# Side-chain changes in a minibinder against a TerB family protein

The target is a TerB family tellurite resistance protein from Aliarcobacter cryaerophilus.

Target sequence: MFLGFLTNDEKKAFLGLAYQIAMIDGEFHEEEKAMMSYYEYESGISLGEEKNEDIKLLSSRIKGQNRVYCMIELLSLAFSDSDYSEDEQKLIGTISAEFNLNEKTIQYLIEWLDRQNKLTKEITDFAKEYQK

Starting minibinder sequence: QASKEEVIQMLRKAMERIARRAREAIAEIEEEGGEDDEDEIEAIRKEANRLYDKYWKLLQIVLASN

Here is the predicted structure of the unmutated complex.
Amino acid sequence: MFLGFLTNDEKKAFLGLAYQIAMIDGEFHEEEKAMMSYYEYESGISLGEEKNEDIKLLSSRIKGQNRVYCMIELLSLAFSDSDYSEDEQKLIGTISAEFNLNEKTIQYLIEWLDRQNKLTKEITDFAKEYQK
Amino acid sequence: QASKEEVIQMLRKAMERIARRAREAIAEIEEEGGEDDEDEIEAIRKEANRLYDKYWKLLQIVLASN
Repeated sequence: MFLGFLTNDEKKAFLGLAYQIAMIDGEFHEEEKAMMSYYEYESGISLGEEKNEDIKLLSSRIKGQNRVYCMIELLSLAFSDSDYSEDEQKLIGTISAEFNLNEKTIQYLIEWLDRQNKLTKEITDFAKEYQK
Repeated sequence: QASKEEVIQMLRKAMERIARRAREAIAEIEEEGGEDDEDEIEAIRKEANRLYDKYWKLLQIVLASN
């Protein structure tokens, strides 16, 4: 959704950041594979050498308001499995510091994602009840 | 670069895995027994539904794309 705001160079940097979040525990689980496949499809770009690049260097390639769009997509990825792990929180913290996004902003983005998920659930629950 | 059909398959596979893991976890709890089974089972269903709906939403976006 928000990847459309990024330049091609910023999309490449995002894919590198996303890959490193997905691989934080050393395994590429089916859920993270699906998310990465979706990101490559949506962006029209394949993950390249960015998967091995330094997090701070990748983060520095994303500019201005696109840092917010990038961060919300990375947070969405971090919530794509059961728990927001301590290792994921550390990695997000490193990226947010490079983006100059303070803790209050990160909390706002997390709360915004939660509201969007609840709106999605409202429609899916309504549809399920309608068919009963 | 992933094709539309590859992404659809990956999203469906993730959804199926989420549903399967929830069923297996619930079955394991019911087999072992316990007085708080209903609360634990409901928590598993709630989390599985959250994850399933997330991937379902992405799947709808991809299906609607050209």

Nothing here rests on measurement; every structure and every effect on binding is predicted.

## E6D

When it comes to E6D, predicted binding to the target stays about where it was. E6, in the binder's first helix, only grazes target S37, and the shorter aspartate makes no lasting contact at all. The change keeps the negative charge and gives up very little, which probably explains why it is tolerated. The starting design remains the current lead.

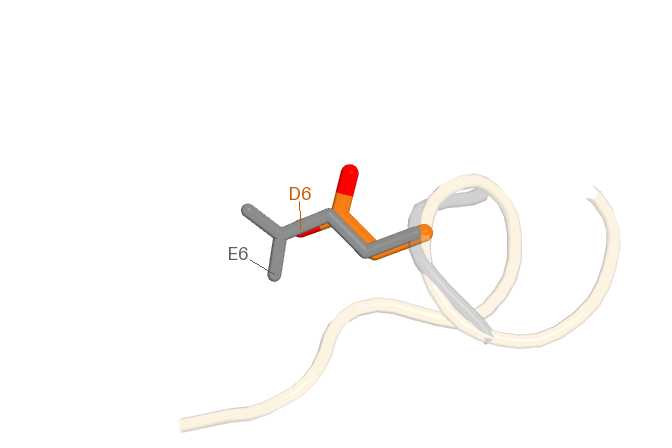
Close-up of E6D, with the old side chain gray and the new one orange; target residues, blue in these close-ups, are too distant to be drawn here. Only one of the repeated predictions is pictured each time, with dashes for its possible hydrogen bonds; the description keeps to bonds found in a majority of the models.

## A25K+R50L

Given A25K+R50L, modelled binding to the target rises. Position 25, in the first helix, stays clear of the target as either alanine or lysine. In the second helix, R50 donates a hydrogen bond to the backbone of target F79, whereas L50 rests against target K121. A lysine has a long hydrocarbon stem beneath its charge, so it may be a better neighbour for leucine than for another cation.

Elsewhere, binder A14 and R17 settle against target E31, binder K54 loses its packing against target S80, and binder D53 comes close to the like charge of target D125. The contacts point more to position 50 than to 25, but neither change is tested alone. Both are carried forward.

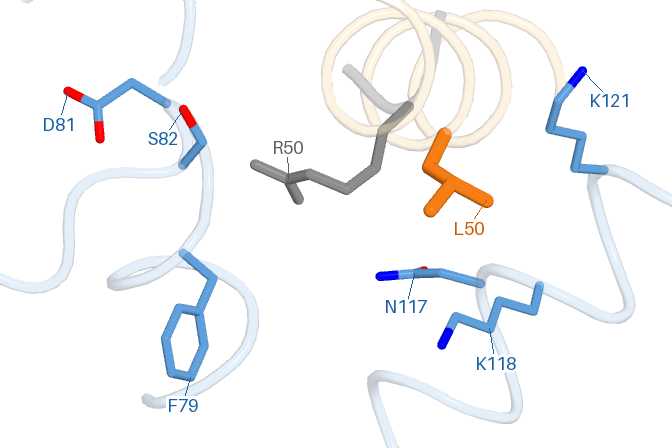
R50L with target residues F79, D81, S82, N117, K118 and K121.

## Y55F

Versus the current lead, the Y55F design is predicted to be the stronger binder. Y55, in the second helix, lays its ring against target E31, A34 and M35 and hydrogen-bonds to the backbone of target E31 and S80. Phenylalanine gives up those bonds, yet its ring fits against E31, A34, M35 and S80.

A buried hydroxyl must repay the cost of leaving water, and a reasonable inference is that this one does not. The gain comes even though binder E47 loses a hydrogen bond to target S82 and binder L58 loses touch with target M35. F55 joins the current lead.

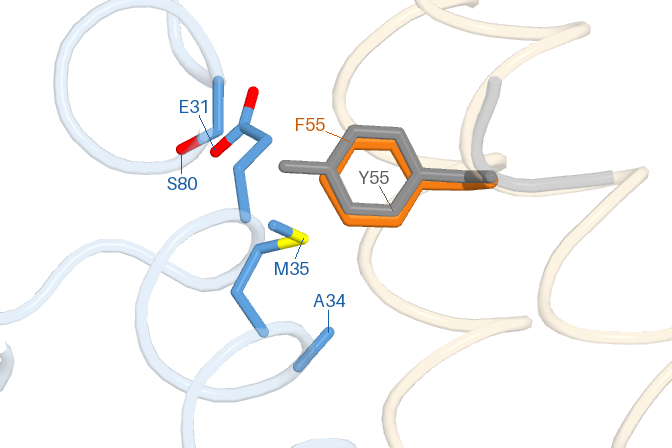
Y55F among target residues E31, A34, M35 and S80.

## L58I

In the calculations, L58I leaves binding essentially unchanged. L58, in the second helix, leans on target Y38; isoleucine keeps that contact and also reaches target M35. The two side chains are equal in size and similarly hydrophobic, and this site appears to accept either shape. The added contact brings no clear benefit, and L58 stays.

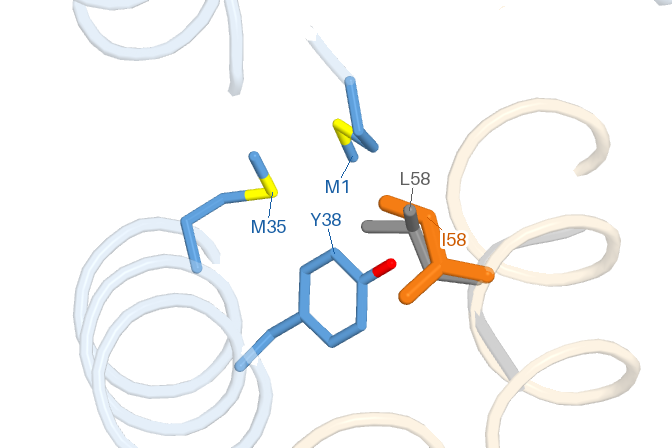
L58I beside target residues M1, M35 and Y38.

## L11H

Under L11H, predicted affinity for the target goes down sharply. L11, in the first helix, makes only glancing contact with target A34, yet with histidine there the binder cannot be placed reliably on the target.

So slight a contact does not explain so large a loss. The leucine may help hold the binder's helices together, or the space may be unsuited to a rigid polar ring. The change is dropped.

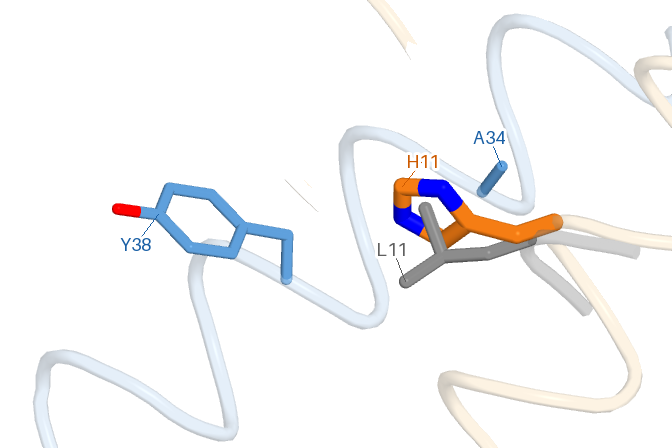
L11H near target residues A34 and Y38.

## A14H+L50Y

In the A14H+L50Y design, predicted recognition of the target is far poorer than in the current lead. Before the changes, A14 in the first helix sits against target E31, and L50 in the second lies along target K118 and K121. Afterwards, no dependable arrangement of the complex emerges.

Both changes introduce larger, ring-bearing side chains, so crowding is a plausible cause, but it could arise at either site or at both. A14 and L50 are retained.

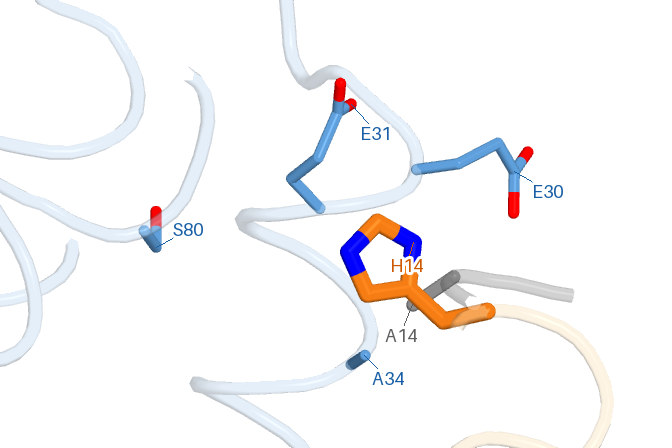
A14H with target residues E30, E31, A34 and S80.

## A2P

With A2P, computed binding to the target gets better. A2, in the binder's N-terminal loop, only brushes target S37 and Y41. Proline sits firmly against S37 and E40 on the same target helix.

Its ring offers more nonpolar surface than a methyl group and also restricts the backbone, which may lower the cost of ordering a loose terminus. Either effect could account for the gain. P2 becomes part of the current lead.

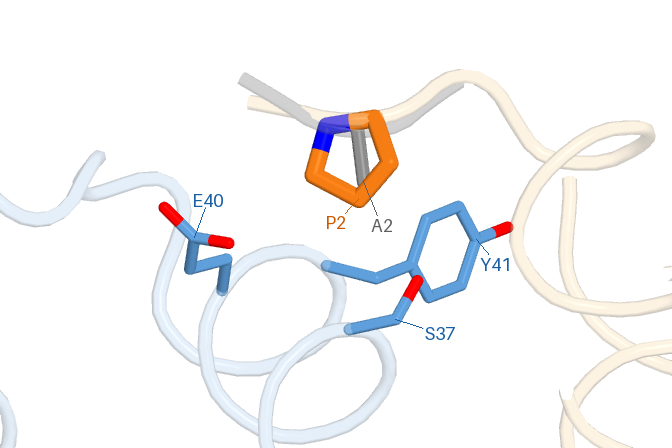
A2P alongside target residues S37, E40 and Y41.

## D53A

Given D53A, predicted binding stays roughly level. D53, in the second helix, touches target K121 and hydrogen-bonds to target T124, but it also lies near the negative charge of target D125. Alanine sheds both the bond and the repulsion and lies against target T120 and K121, while binder N49 picks up a contact with K121.

The favourable and unfavourable features of the aspartate seem to cancel. The current lead keeps D53.

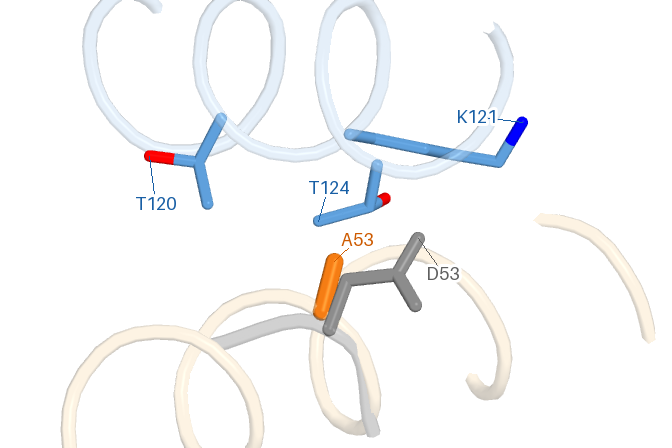
D53A with target residues T120, K121 and T124.

## L51I

Compared with the current lead, the L51I design is expected to be about as good a binder. L51, in the second helix, contacts target S80, and isoleucine contacts S82 in the adjoining target loop instead. Moving the branch point apparently trades one modest contact for another of similar worth. L51 is kept.

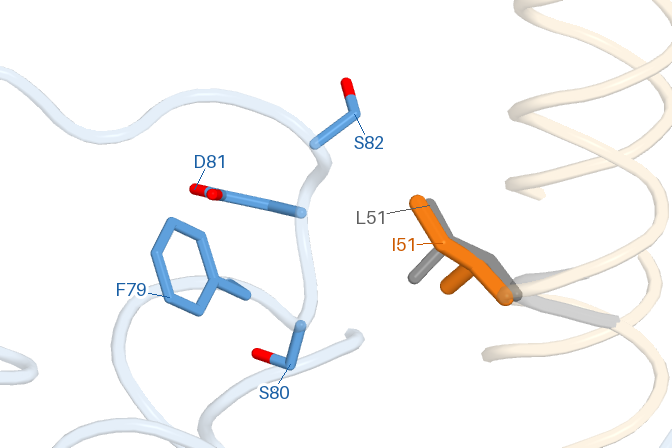
L51I next to target residues F79, S80, D81 and S82.

## V7Q+S65L

The pair V7Q+S65L is predicted to weaken binding greatly. V7, in the first helix, nestles against target S37 and Y41, while S65, in the binder's C-terminal loop, touches and hydrogen-bonds to that same tyrosine. The changed binder finds no well-defined position on the target.

Glutamine puts a longer, polar group into a compact nonpolar contact, and leucine replaces a hydrogen-bonding hydroxyl with bulk. Either could spoil the fit around target Y41, and their effects cannot be separated. Neither is carried forward.

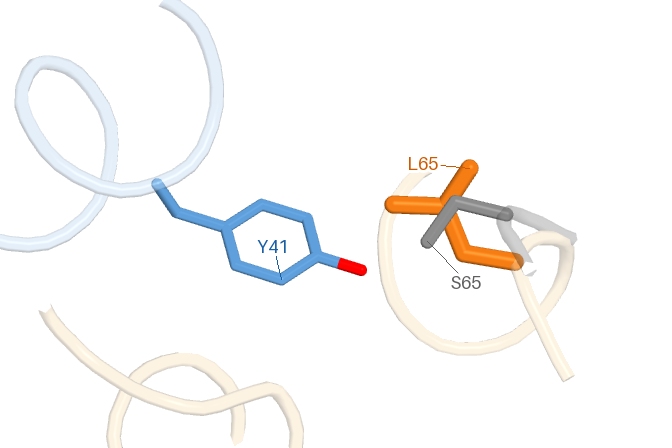
S65L beside target Y41, with the changed design laid onto the earlier design's pose.

## A14G

Under A14G, modelled affinity holds about steady. The methyl group of A14 meets target E31, whereas glycine only skims target E30 and E31. Binder R21 gains a hydrogen bond to the backbone of target D81, and binder D53 no longer rests on target K121.

The methyl group thus seems dispensable, even though glycine usually makes a helix less stable. Together with A14H+L50Y, this is consistent with a site suited to small residues, without proving it. A14 stays.

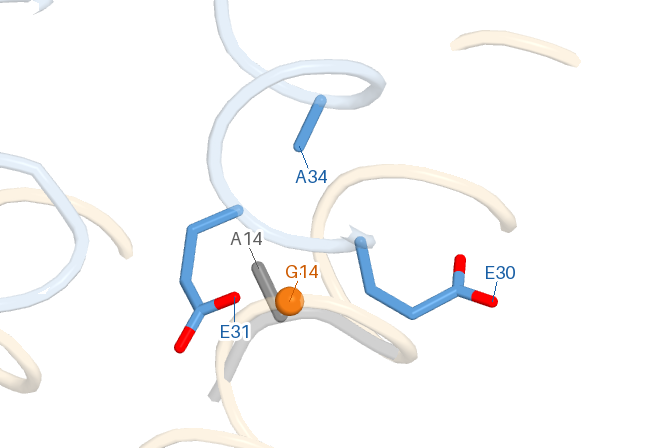
A14G facing target residues E30, E31 and A34.

## R21K

In the R21K design, computed recognition of the target is about equal to that of the current lead. R21, in the first helix, forms a salt bridge with target D83; lysine pairs with target E31 instead. Binder E47 regains its hydrogen bond to target S82, and binder D53 loses its packing against target K121.

With several acidic groups within reach, either flexible cation can apparently find a partner. R21 is retained.

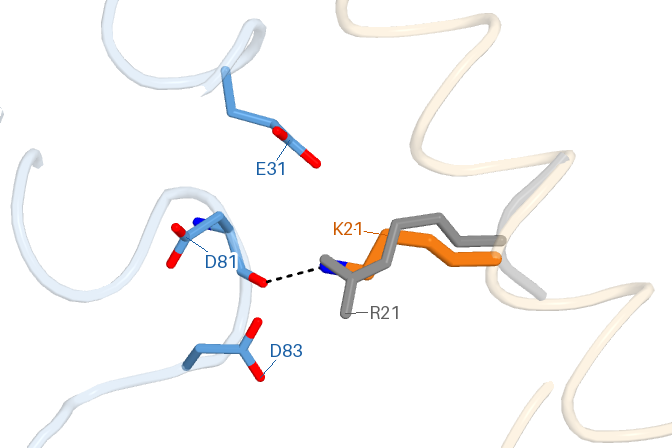
R21K with target residues E31, D81 and D83.

## M10D

When it comes to M10D, predicted binding gets better. M10, in the first helix, lies across target K33, A34 and S37. Aspartate preserves these contacts and adds a hydrogen bond to S37. Further along the helix, binder R17 gains a salt bridge with target E30, and binder R21 hydrogen-bonds to the backbone of target D81.

A short carboxylate plausibly suits this polar patch better than methionine does. The positive charge of target K33 may help too, although no salt bridge to it appears. D10 enters the current lead.

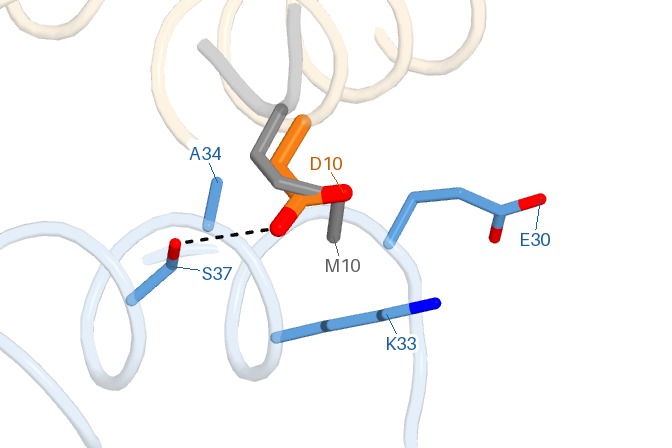
M10D with target residues E30, K33, A34 and S37.

## F55D

Given F55D, modelled binding drops steeply. The ring's contacts with target E31, A34, M35 and S80 vanish, leaving a carboxylate near the like charge of E31. Binder D10 also loses touch with target K33, and binder R17 with target H29. Binder D53 gains a hydrogen bond to target T124 and binder L58 a contact with target M35, but these do not compensate.

The likely cause is an emptied pocket combined with charge repulsion. F55 stays.

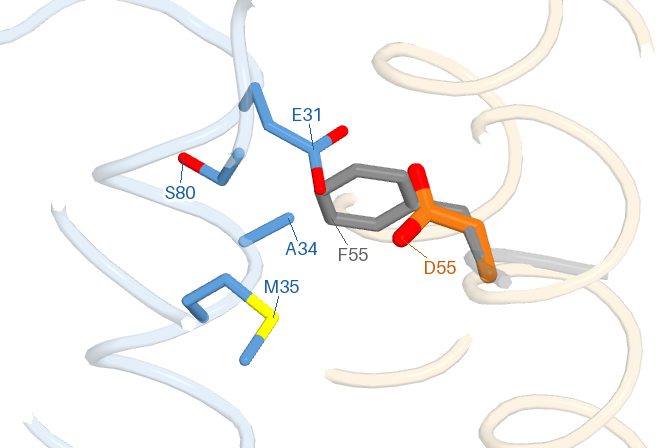
F55D among target residues E31, A34, M35 and S80.

## K13F+F55E

Versus the current lead, the K13F+F55E design is predicted to be by far the weaker binder. K13, in the first helix, has only a marginal contact with target E30, while F55 occupies the pocket lined by target E31, A34, M35 and S80. With both replaced, the complex has no trustworthy geometry from which to read contacts.

The result for F55D makes the new acid at position 55 the natural suspect, although a contribution from K13F cannot be excluded. Both changes are dropped.

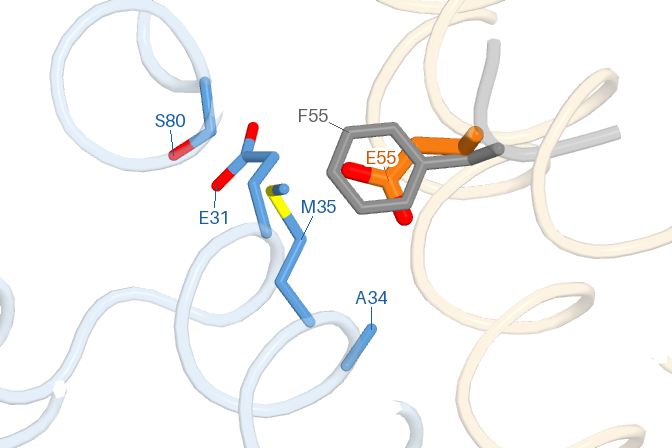
F55E with target residues E31, A34, M35 and S80.

## I18V

In the calculations, I18V leaves binding much as it was. I18, in the first helix, touches target E31, and valine does the same with one carbon fewer. Binder F55 loses its contact with target S80 at no evident cost. A smaller branched side chain seems sufficient here but offers no advantage, so I18 remains.

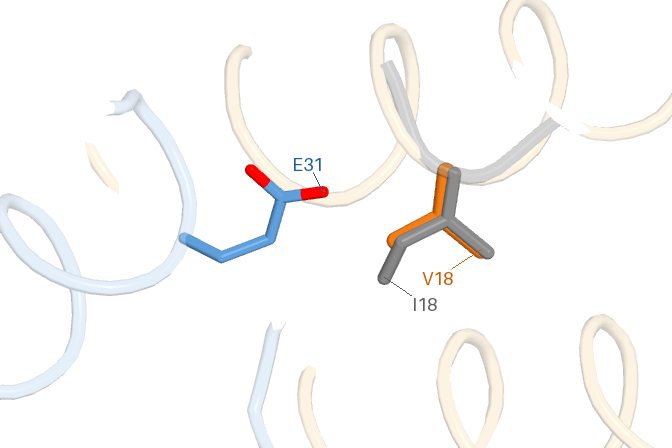
I18V beside target residue E31.

## The resulting design

The best design overall carries A2P+M10D+A25K+R50L+Y55F. It is predicted to bind far better than the starting design, and its interface is modelled with confidence.

Final sequence: QPSKEEVIQDLRKAMERIARRAREKIAEIEEEGGEDDEDEIEAIRKEANLLYDKFWKLLQIVLASN

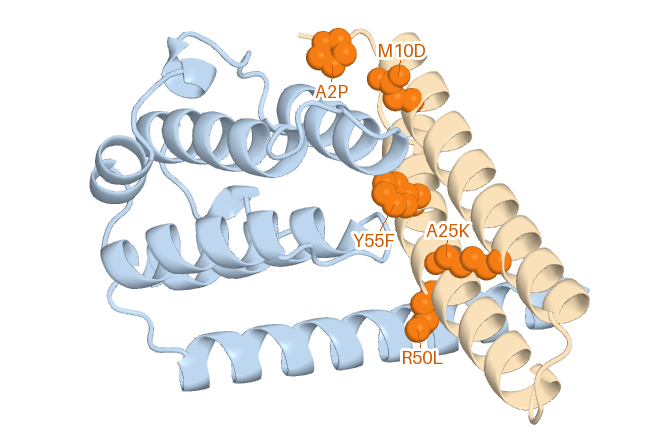
The whole final complex, with the target pale blue, the binder pale orange and the side chains that differ from the start shown as orange spheres.

## What this target wants from a binder

The predictions favour a nonpolar aromatic ring at binder position 55, set against target E31, A34, M35 and S80. Phenylalanine does better there than tyrosine and far better than aspartate. Nearby, either leucine or isoleucine serves at binder positions 51 and 58. Leucine at 50 lies along target K118 and K121, although its benefit is seen only together with A25K.

Along the binder's first helix, the predictions favour polar partners for polar target residues: aspartate at 10 for target S37, and arginine or lysine at 21 for the neighbouring acids. Binder R17 bridges to target E30 and E31, but no alternative is tested. Alanine or glycine fits at 14, and isoleucine or valine at 18. Around target Y41, proline at binder position 2 adds to the contacts made by binder K4, V7, V62 and S65. Positions 6 and 53 tolerate the changes tried.

The predictions argue against an acid at binder position 55 and histidine in place of L11. They also disfavour enlarging 14 and 50 together, or replacing V7 and S65 together with glutamine and leucine, though the responsible change in each pair remains unresolved.